The target is a PTS EIIA type-1 domain-containing protein from Liquorilactobacillus.

Target sequence: MFNFLKKNKALEVVCPIAGVLTRLEDVNDQVFSTKMMGDGFAVKPAKGVSTIFSPVDGTVVSLPESKHAVGITTEGGVDVLIHVGIDTVQLNGKGFKTFVKQQQKLNAGDALLEFDEAFMSKQKLDMTVMTIFTGGYDKEITLTEDFGTAVSSKSVLLRG

Starting minibinder sequence: MKKVKAFLNMNPTHNGKERDALLVGFENGERALYFEDDGEYYAKDQKTKELTEISEEEFDDVLDQVEELYESGKHPSGDIRLRHR

In silico complex, binder last:
């Protein structure tokens, strides 16, 4: 009985990768930094960290062949895009590994993607990871941590 | 005619199949997901999540604007065409 009354609509967002919490408007890509695709936050990955974890509970609804991004929809109908790096679509999947498939159900903290840090460094790519609310979420984003601080993978960054 | 400002390629599942789609941001602040399914054209409003069948003319207008943005070189690259299937 209690399971039917359990409220799973409250959004909980965990940090997808350890690094420095960064304002979306400070990302070096005008599509994302002007929030045309939605509000969100970014993390500049710590050195030696290359696995991206799902920031939310949900279902994989988009997994492009270039493997640089994953779209997830929560049970509450919030669309979340995790976009790994700047201009990384042009790699056509090189340097990326996926742990998930289209329509897979996920828990927050499940592994999504991994990038080859040495390869991306040789390409001189900005590997800032973005978490973007592309649909179904119109609230102001208030995070549990200040921008510019170090954050750990899977730490809770946003409730509600 | 709404002016397209930005876009991303997506591949959402609709009716059990993956579709090529465009997530489109407009100058007026609206955002919608555009795709074709079996000869019908759709827009899904990203604020309301409402799915609306649209005309081929409206769909093609969005595609034409997306292609122009891609060719300008000022936008993240990706597959910018939805081929009729």
């Amino acid at each position: 009985m209690f399971n039917f009354l359990k409220k799973n609509k409250a959004l909980e967002v965990v940090c997808p990768i350890a690094g420095v919490l960064t304002r979306l408007e400070d990302v070096n890509d005008q599509v994302f930094s002007t929030k045309m695709m939605g509000d969100g936050f970014a993390v500049k990955p710590a050195k030696g960290v290359s696995t991206i974890f799902s920031p939310v509970d949900g279902t994989v609804v988009s997994l492009p062949e270039s493997k640089h991004a994953v779209g997830i929809t929560t049970e509450g109908g919030v669309d979340v895009l995790i976009h790994v790096g700047i201009d990384t679509v042009q790699l056509n999947g090189k340097g990326f590994k996926t742990f998930v498939k289209q329509q897979q159900k996920l828990n927050a903290g499940d592994a999504l993607l991994e990038f080859d840090e040495a390869f991306m460094s040789k390409q001189k790519l900005d590997m800032t990871v973005m978490t973007i609310f592309t649909g179904g979420y119109d609230k102001e984003i208030t995070l549990t941590e200040d921008f510019g601080t170090a954050v750990s993978s899977k730490s809770v960054l946003l409730r509600g | 005619m709404k002016k397209v400002k930005a876009f991303l390629n997506m591949n959402p599942t609709h009716n059990g199949k993956e579709r090529d789609a465009l997530l489109v941001g407009f100058e007026n602040g609206e955002r919608a997901l555009y795709f074709e399914d079996d000869g019908e054209y759709y827009a899904k409003d990203q604020k309301t999540k409402e799915l609306t069948e649209i005309s081929e003319e409206e769909f093609d207008d969005v595609l034409d604007q997306v292609e122009e943005l891609y060719e300008s070189g000022k936008h993240p690259s990706g597959d910018i065409r939805l081929r009729h299937r």

All structures and outcomes described here are computed rather than measured, and real binding may differ.

## Candidate 1

With Glu18→Phe/Arg31→Ala, the binder likely ranks far below the reference, the best design so far, which is initially the starting sequence. Binder Glu18 originally rests against target Gln102, while binder Arg31 packs against target Met37 and Thr134 and hydrogen-bonds to their backbones. Alanine cannot supply those bonds, but the candidate has no reliable docked structure, and neither edit can be singled out.

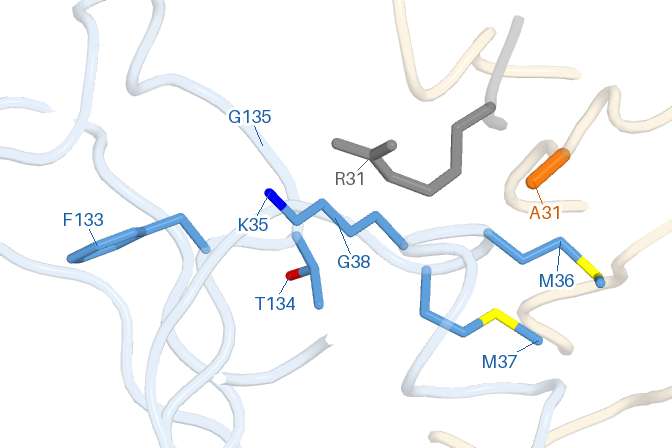
Binder Arg31→Ala near target Met37 and Thr134, with the old side chain gray, the new one orange and target residues blue. Dashes in these pictures mark polar contacts in a single prediction; the text goes by what most predictions agree on, which may be fewer bonds.

## Candidate 2

Once Gln46→Tyr is made, the predicted interaction is undermined. Gln46, in a binder loop, forms a backbone-to-backbone hydrogen bond with target Gly136. Tyrosine instead lies against target Asp79 and Thr134, and binder Arg31 loses its bond to the target Met37 backbone. Accommodating the ring may cost more than its packing returns.

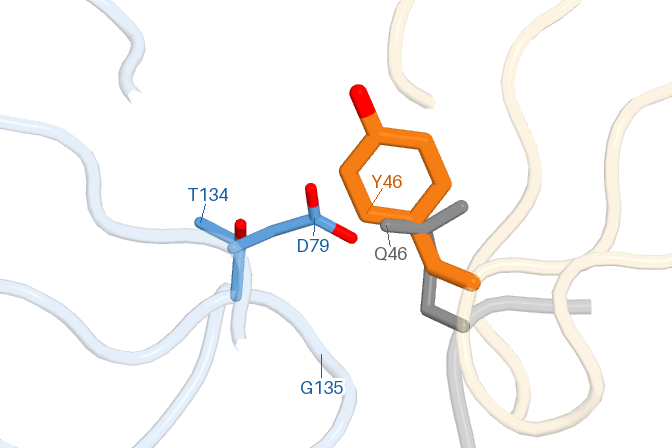
Binder Gln46→Tyr beside target Asp79, Thr134 and Gly135.

## Candidate 3

Predicted affinity following Gln46→His decreases sharply. Histidine gives up the bond to target Gly136, packs against target Asp79 and Thr134, and hydrogen-bonds to the latter. Despite some gains elsewhere, binder Leu8 leaves target Phe32, and binder Asn11 loses its backbone bond to target Ser62. A ring here again appears to disturb other contacts.

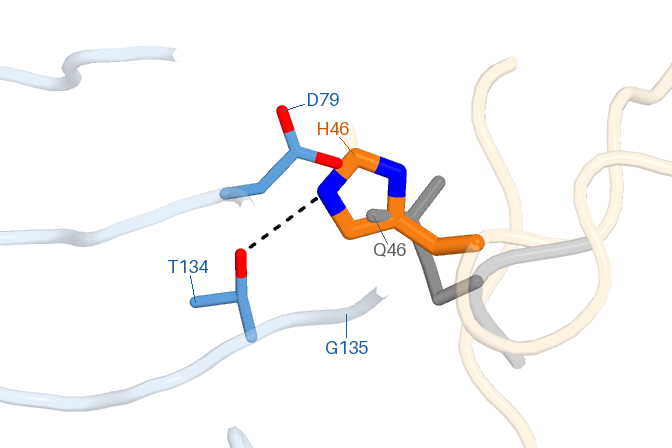
Binder Gln46→His beside target Asp79, Thr134 and Gly135.

## Candidate 4

With Gly78→Pro, the binder likely ranks alongside the reference. The loop glycine only grazes target Val89, whereas proline meets target Asp87. Binder Ser77 gains contact with target Asp29 and Val31 as binder His75 leaves Val31, suggesting an exchange of contacts without net benefit. The edit is not kept, as only improvements are carried forward.

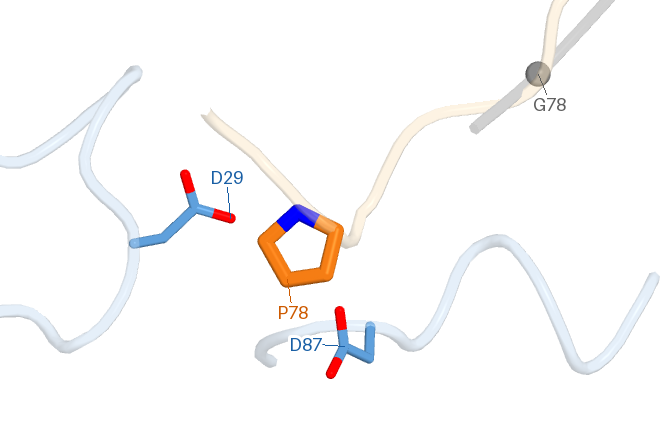
Binder Gly78→Pro near target Asp29 and Asp87, with the old binder superimposed on the new pose.

## Candidate 5

Once Leu23→Glu/Lys47→Ala is made, the predicted interaction is severely undermined, and no dependable pose emerges. Binder Leu23, on the second strand, originally packs against target Met37 and Thr134, while loop residue Lys47 hardly reaches the target. Placing a carboxylate against methionine is the more plausible cause, although the edits are not separated.

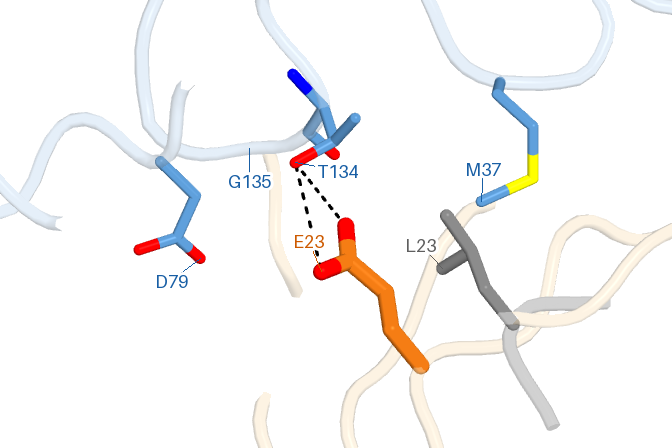
Binder Leu23→Glu near target Met37, Asp79 and Thr134.

## Candidate 6

Predicted affinity following Leu8→Arg falls steeply. Leucine, on the binder's first strand, sits against the hydrophobic target residues Phe32 and Met37. Arginine instead hydrogen-bonds to target His68 and touches Leu81, while binder Asn11 loses bonds to target Ser62 and Leu63. The new polar contact seems a poor substitute for nonpolar packing.

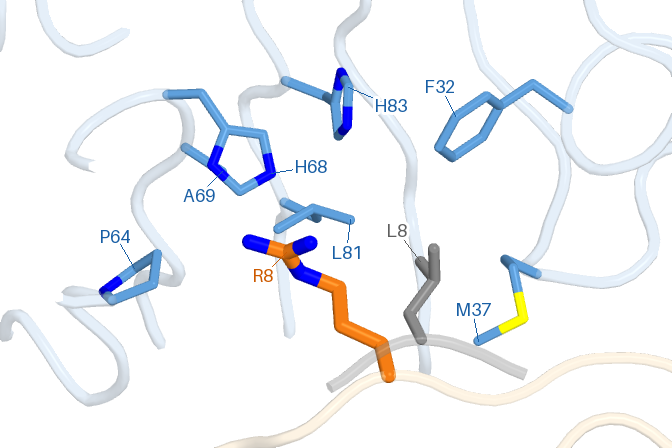
Binder Leu8→Arg among target Phe32, Met37, His68 and Leu81.

## Candidate 7

With Lys49→Glu/Ser77→Arg, the binder likely ranks below the reference. Binder Lys49 forms a salt bridge with target Asp79 and a hydrogen bond to the target Gly77 backbone, and glutamate keeps neither. Binder Arg77 gains a salt bridge with target Asp29, but contacts from the binder's first strand to target Phe32 and Ser62 lapse. Charge reversal beside Asp79 may outweigh the gain.

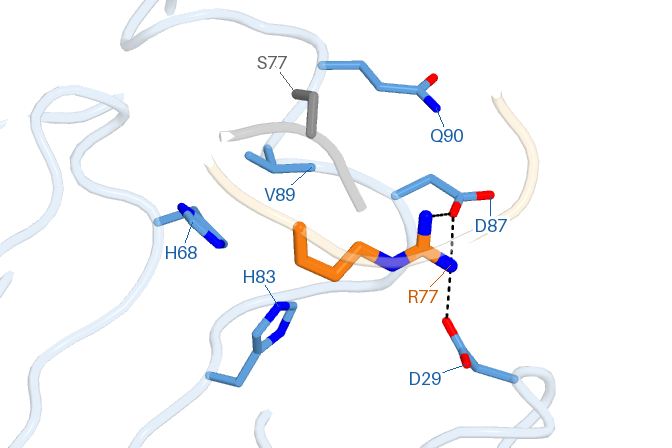
Binder Ser77→Arg near target Asp29 and Val89, with the old binder superimposed on the new pose.

## Candidate 8

Once Asn11→His/Arg31→Tyr is made, the predicted interaction is greatly weakened, with no trustworthy placement of the binder. Binder Asn11 ties the first strand to target Ser62, Leu63 and Gln102 through side-chain and backbone hydrogen bonds. Rings may reproduce neither its geometry nor the reach of binder Arg31 to the target backbone, and either edit could be responsible.

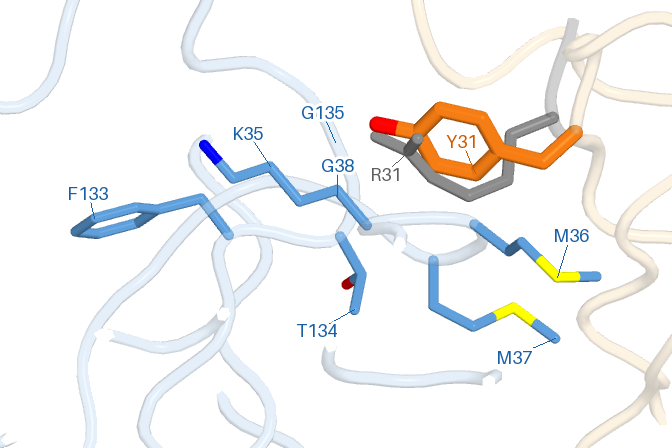
Binder Arg31→Tyr near target Met37 and Thr134.

## Candidate 9

Predicted affinity following Phe7→Met decreases. Both side chains, on the binder's first strand, make only marginal contact with target Met37, so the contacts do not explain the loss. Phenylalanine might instead support the binder's own fold.

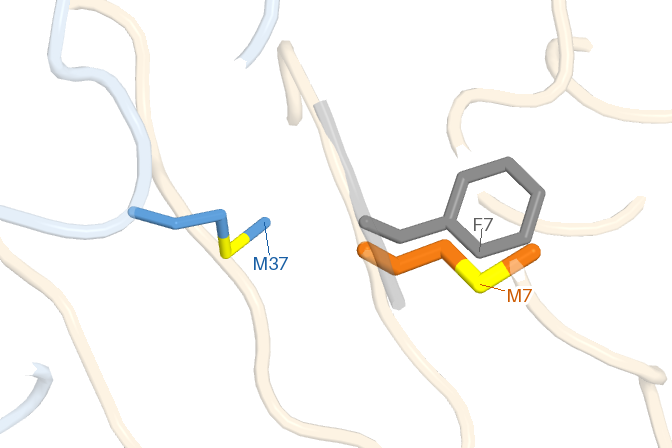
Binder Phe7→Met near target Met37.

## Candidate 10

With Leu23→Phe/Arg31→Lys, the binder likely ranks far below the reference and cannot be docked with confidence. Both original binder residues meet target Met37 and Thr134. The edits preserve hydrophobicity and charge, so this patch may also demand a particular shape: phenylalanine is bulkier, and lysine lacks arginine's broad hydrogen-bonding group.

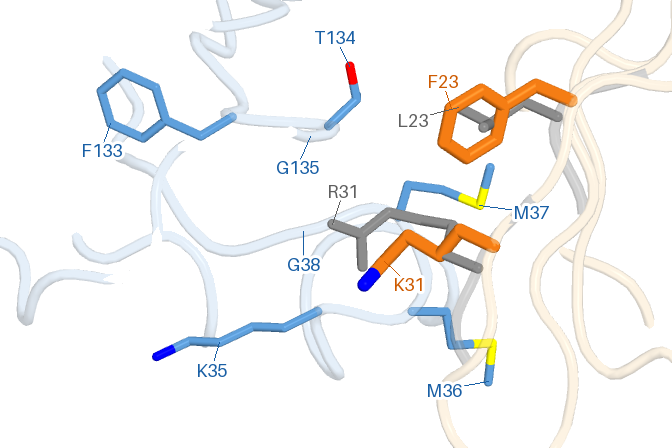
Binder Leu23→Phe/Arg31→Lys near target Met37 and Thr134.

## Candidate 11

Once Glu18→Gln is made, the predicted interaction is preserved. The amide, on the binder's second strand, retains the packing against target Gln102 and adds a hydrogen bond to it. Negative charge therefore appears unnecessary here, and the added bond brings no evident advantage.

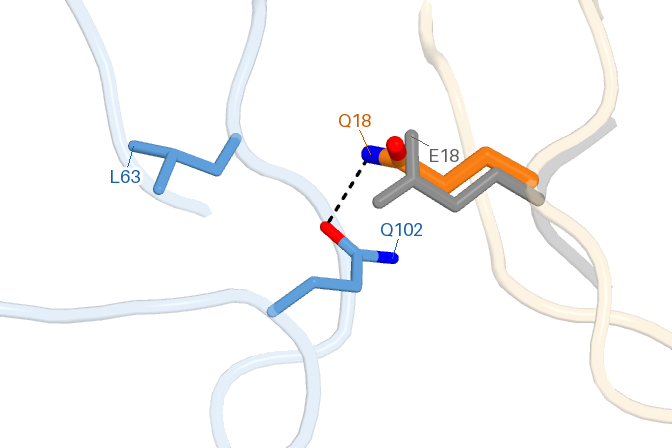
Binder Glu18→Gln near target Leu63 and Gln102.

## Candidate 12

Predicted affinity following Leu8→Asn/His75→Asn decreases. Binder Asn8 hydrogen-bonds to target Ser62 instead of covering target Phe32 and Met37, and binder position 75 leaves target Val31. The pose shifts, drawing binder Ala6 off target Val31 and Met36 toward Met37. Lost hydrophobic packing at either edited position could account for the decline.

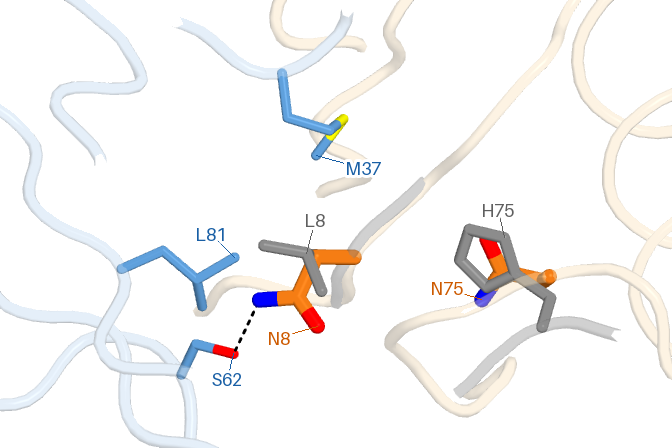
Binder Leu8→Asn/His75→Asn with target Met37, Ser62 and Leu81, and the old binder superimposed on the new pose.

## Candidate 13

With Leu69→Ser/Ser77→Asp, the binder likely ranks level with the reference. Position 69, in the binder's helix, has no persistent target contact either way. Binder Asp77 hydrogen-bonds to target His68, and binder Lys74 pairs with target Asp87, but binder His75 leaves target Val31. The loop again seems to accept alternative contacts.

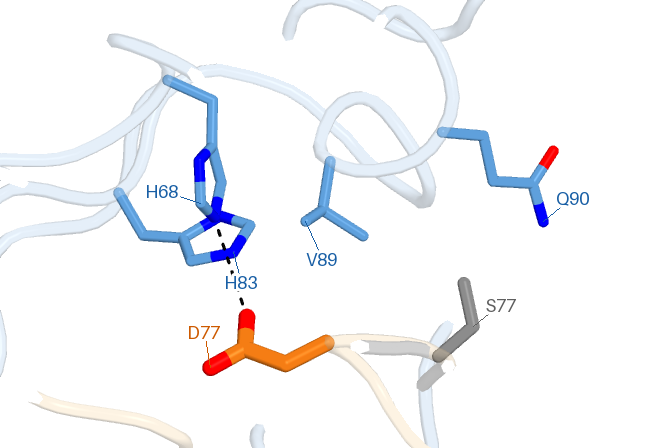
Binder Ser77→Asp near target His68 and Val89.

## Candidate 14

Once Ala6→Glu is made, the predicted interaction is strongly undermined. Alanine, on the binder's first strand, fits against target Val31 and Met36. Glutamate retains only Val31, and binder Asn11 loses bonds to target Ser62 and Leu63. A larger, charged side chain on this nonpolar surface probably unseats the strand.

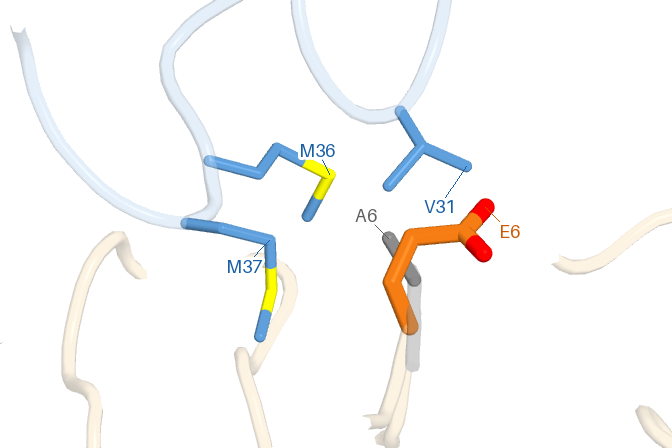
Binder Ala6→Glu beside target Val31, Met36 and Met37.

## Candidate 15

Predicted affinity following Pro76→Lys increases, and this candidate becomes the reference. Proline rests on target Val31, whereas lysine lies against target Asp87, plausibly a favorable setting for positive charge, although no salt bridge is seen. Binder Ser77 now hydrogen-bonds to target Asp29 and covers Val31. Similar Ser77 contacts arise without benefit in candidate 4, but here binder His75 also stays on Val31, which may matter.

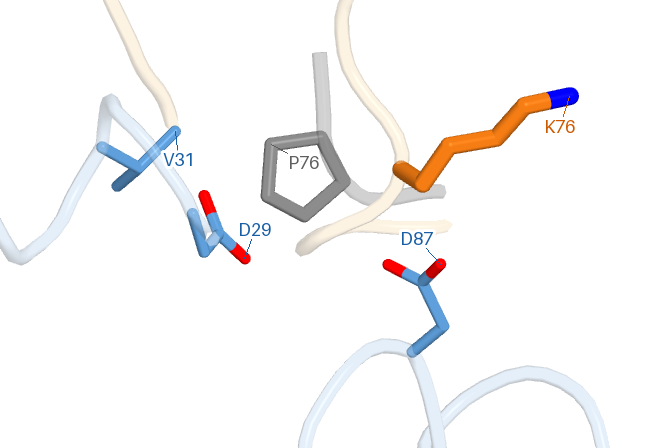
Binder Pro76→Lys near target Asp29, Val31 and Asp87.

## Candidate 16

With Leu23→Ser/Gln46→Ser, the binder likely ranks far below the new reference. Binder position 46 only skims the target in this background, before and after the edit. Binder Ser23 loses leucine's packing against target Met37 and Thr134, and binder Arg31 loses part of its hold on the same residues. Leucine may thus both cover this patch and position the arginine, though its edit is not tested alone.

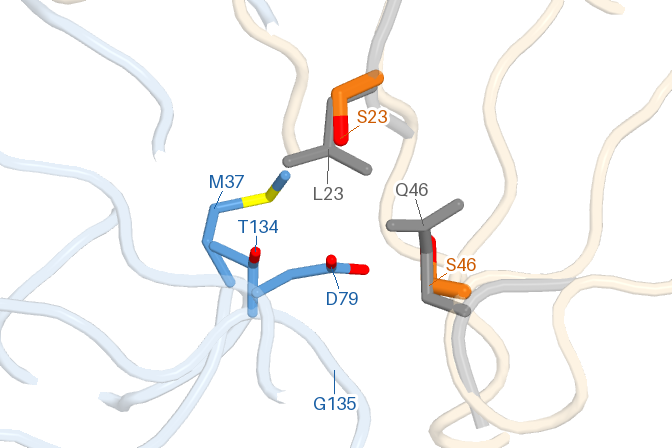
Binder Leu23→Ser/Gln46→Ser near target Met37, Asp79 and Thr134.

## Candidate 17

Once Pro12→Leu/Gln46→Lys is made, the predicted interaction is strengthened, and both edits join Lys76 in the reference. Binder Lys46 forms a salt bridge with target Asp79 and a hydrogen bond with target Thr134, offering a flexibility and charge that the earlier rings lack. Binder Leu12 remains peripheral, but removing proline could relax the first strand, where Asn9 and Met10 now reach target Val89 and Leu81 and Asn11 releases target Gln102. Either edit may contribute.

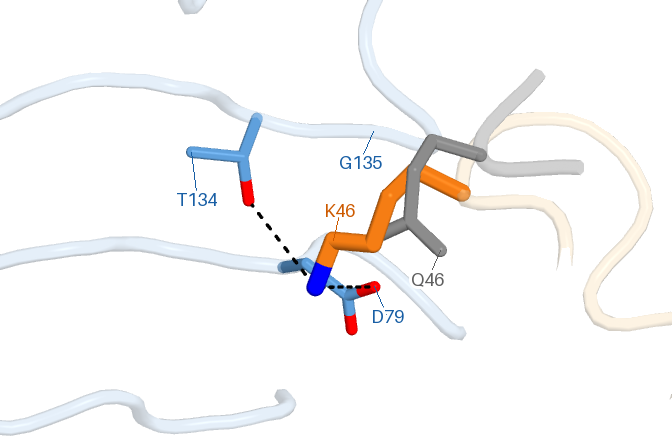
Binder Gln46→Lys beside target Asp79, Thr134 and Gly135.

## Candidate 18

Predicted affinity following Thr13→Ile is maintained, and the reference stands. Threonine, on the binder's first strand, hydrogen-bonds to target Gln102. Isoleucine packs against target Gln102 and Gln103 instead, while binder Glu18 loses its contact there. Packing and hydrogen bonding appear roughly interchangeable at this position.

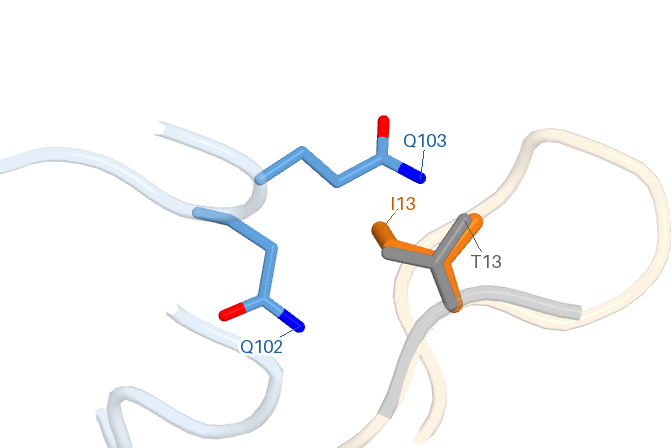
Binder Thr13→Ile beside target Gln102 and Gln103.

## Final design

The best design is candidate 17, carrying Pro12→Leu/Gln46→Lys/Pro76→Lys. It is predicted to rank far above the starting binder, and its interface is modelled with confidence.

Final sequence: MKKVKAFLNMNLTHNGKERDALLVGFENGERALYFEDDGEYYAKDKKTKELTEISEEEFDDVLDQVEELYESGKHKSGDIRLRHR

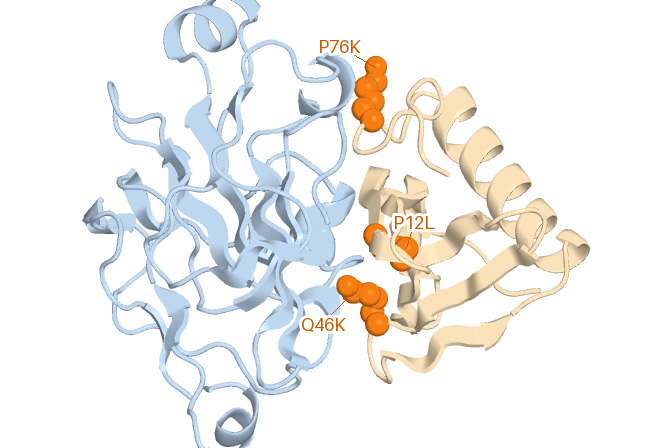
The final complex, with the target pale blue, the binder pale orange and the side chains that differ from the start shown as orange spheres.

## What the target wants from a binder

The predictions favor nonpolar cover for target Val31, Phe32, Met36 and Met37, supplied by a small residue at binder position 6 and leucines at 8 and 23. They also favor keeping binder Asn11 bonded to target Ser62 and Leu63, and binder Arg31 bonded to the backbone of target Met37 and Thr134. The evidence for positions 11, 23 and 31 comes from paired edits.

Near the target's acidic residues, the favored side chain is lysine: binder positions 46 and 49 pair with target Asp79, and Lys76 helps when introduced beside target Asp87, although that contact is not evident in the final model. Binder positions 13, 18, 69, 77 and 78 tolerate some variation without predicted gain.

The predictions argue against charged or polar replacements at binder positions 6, 8 and 23, aromatic rings at 46, an acidic residue at 49 and methionine in place of Phe7. A new hydrogen bond or salt bridge tends not to help when the existing packing and the bonds along the binder's first strand are lost in exchange.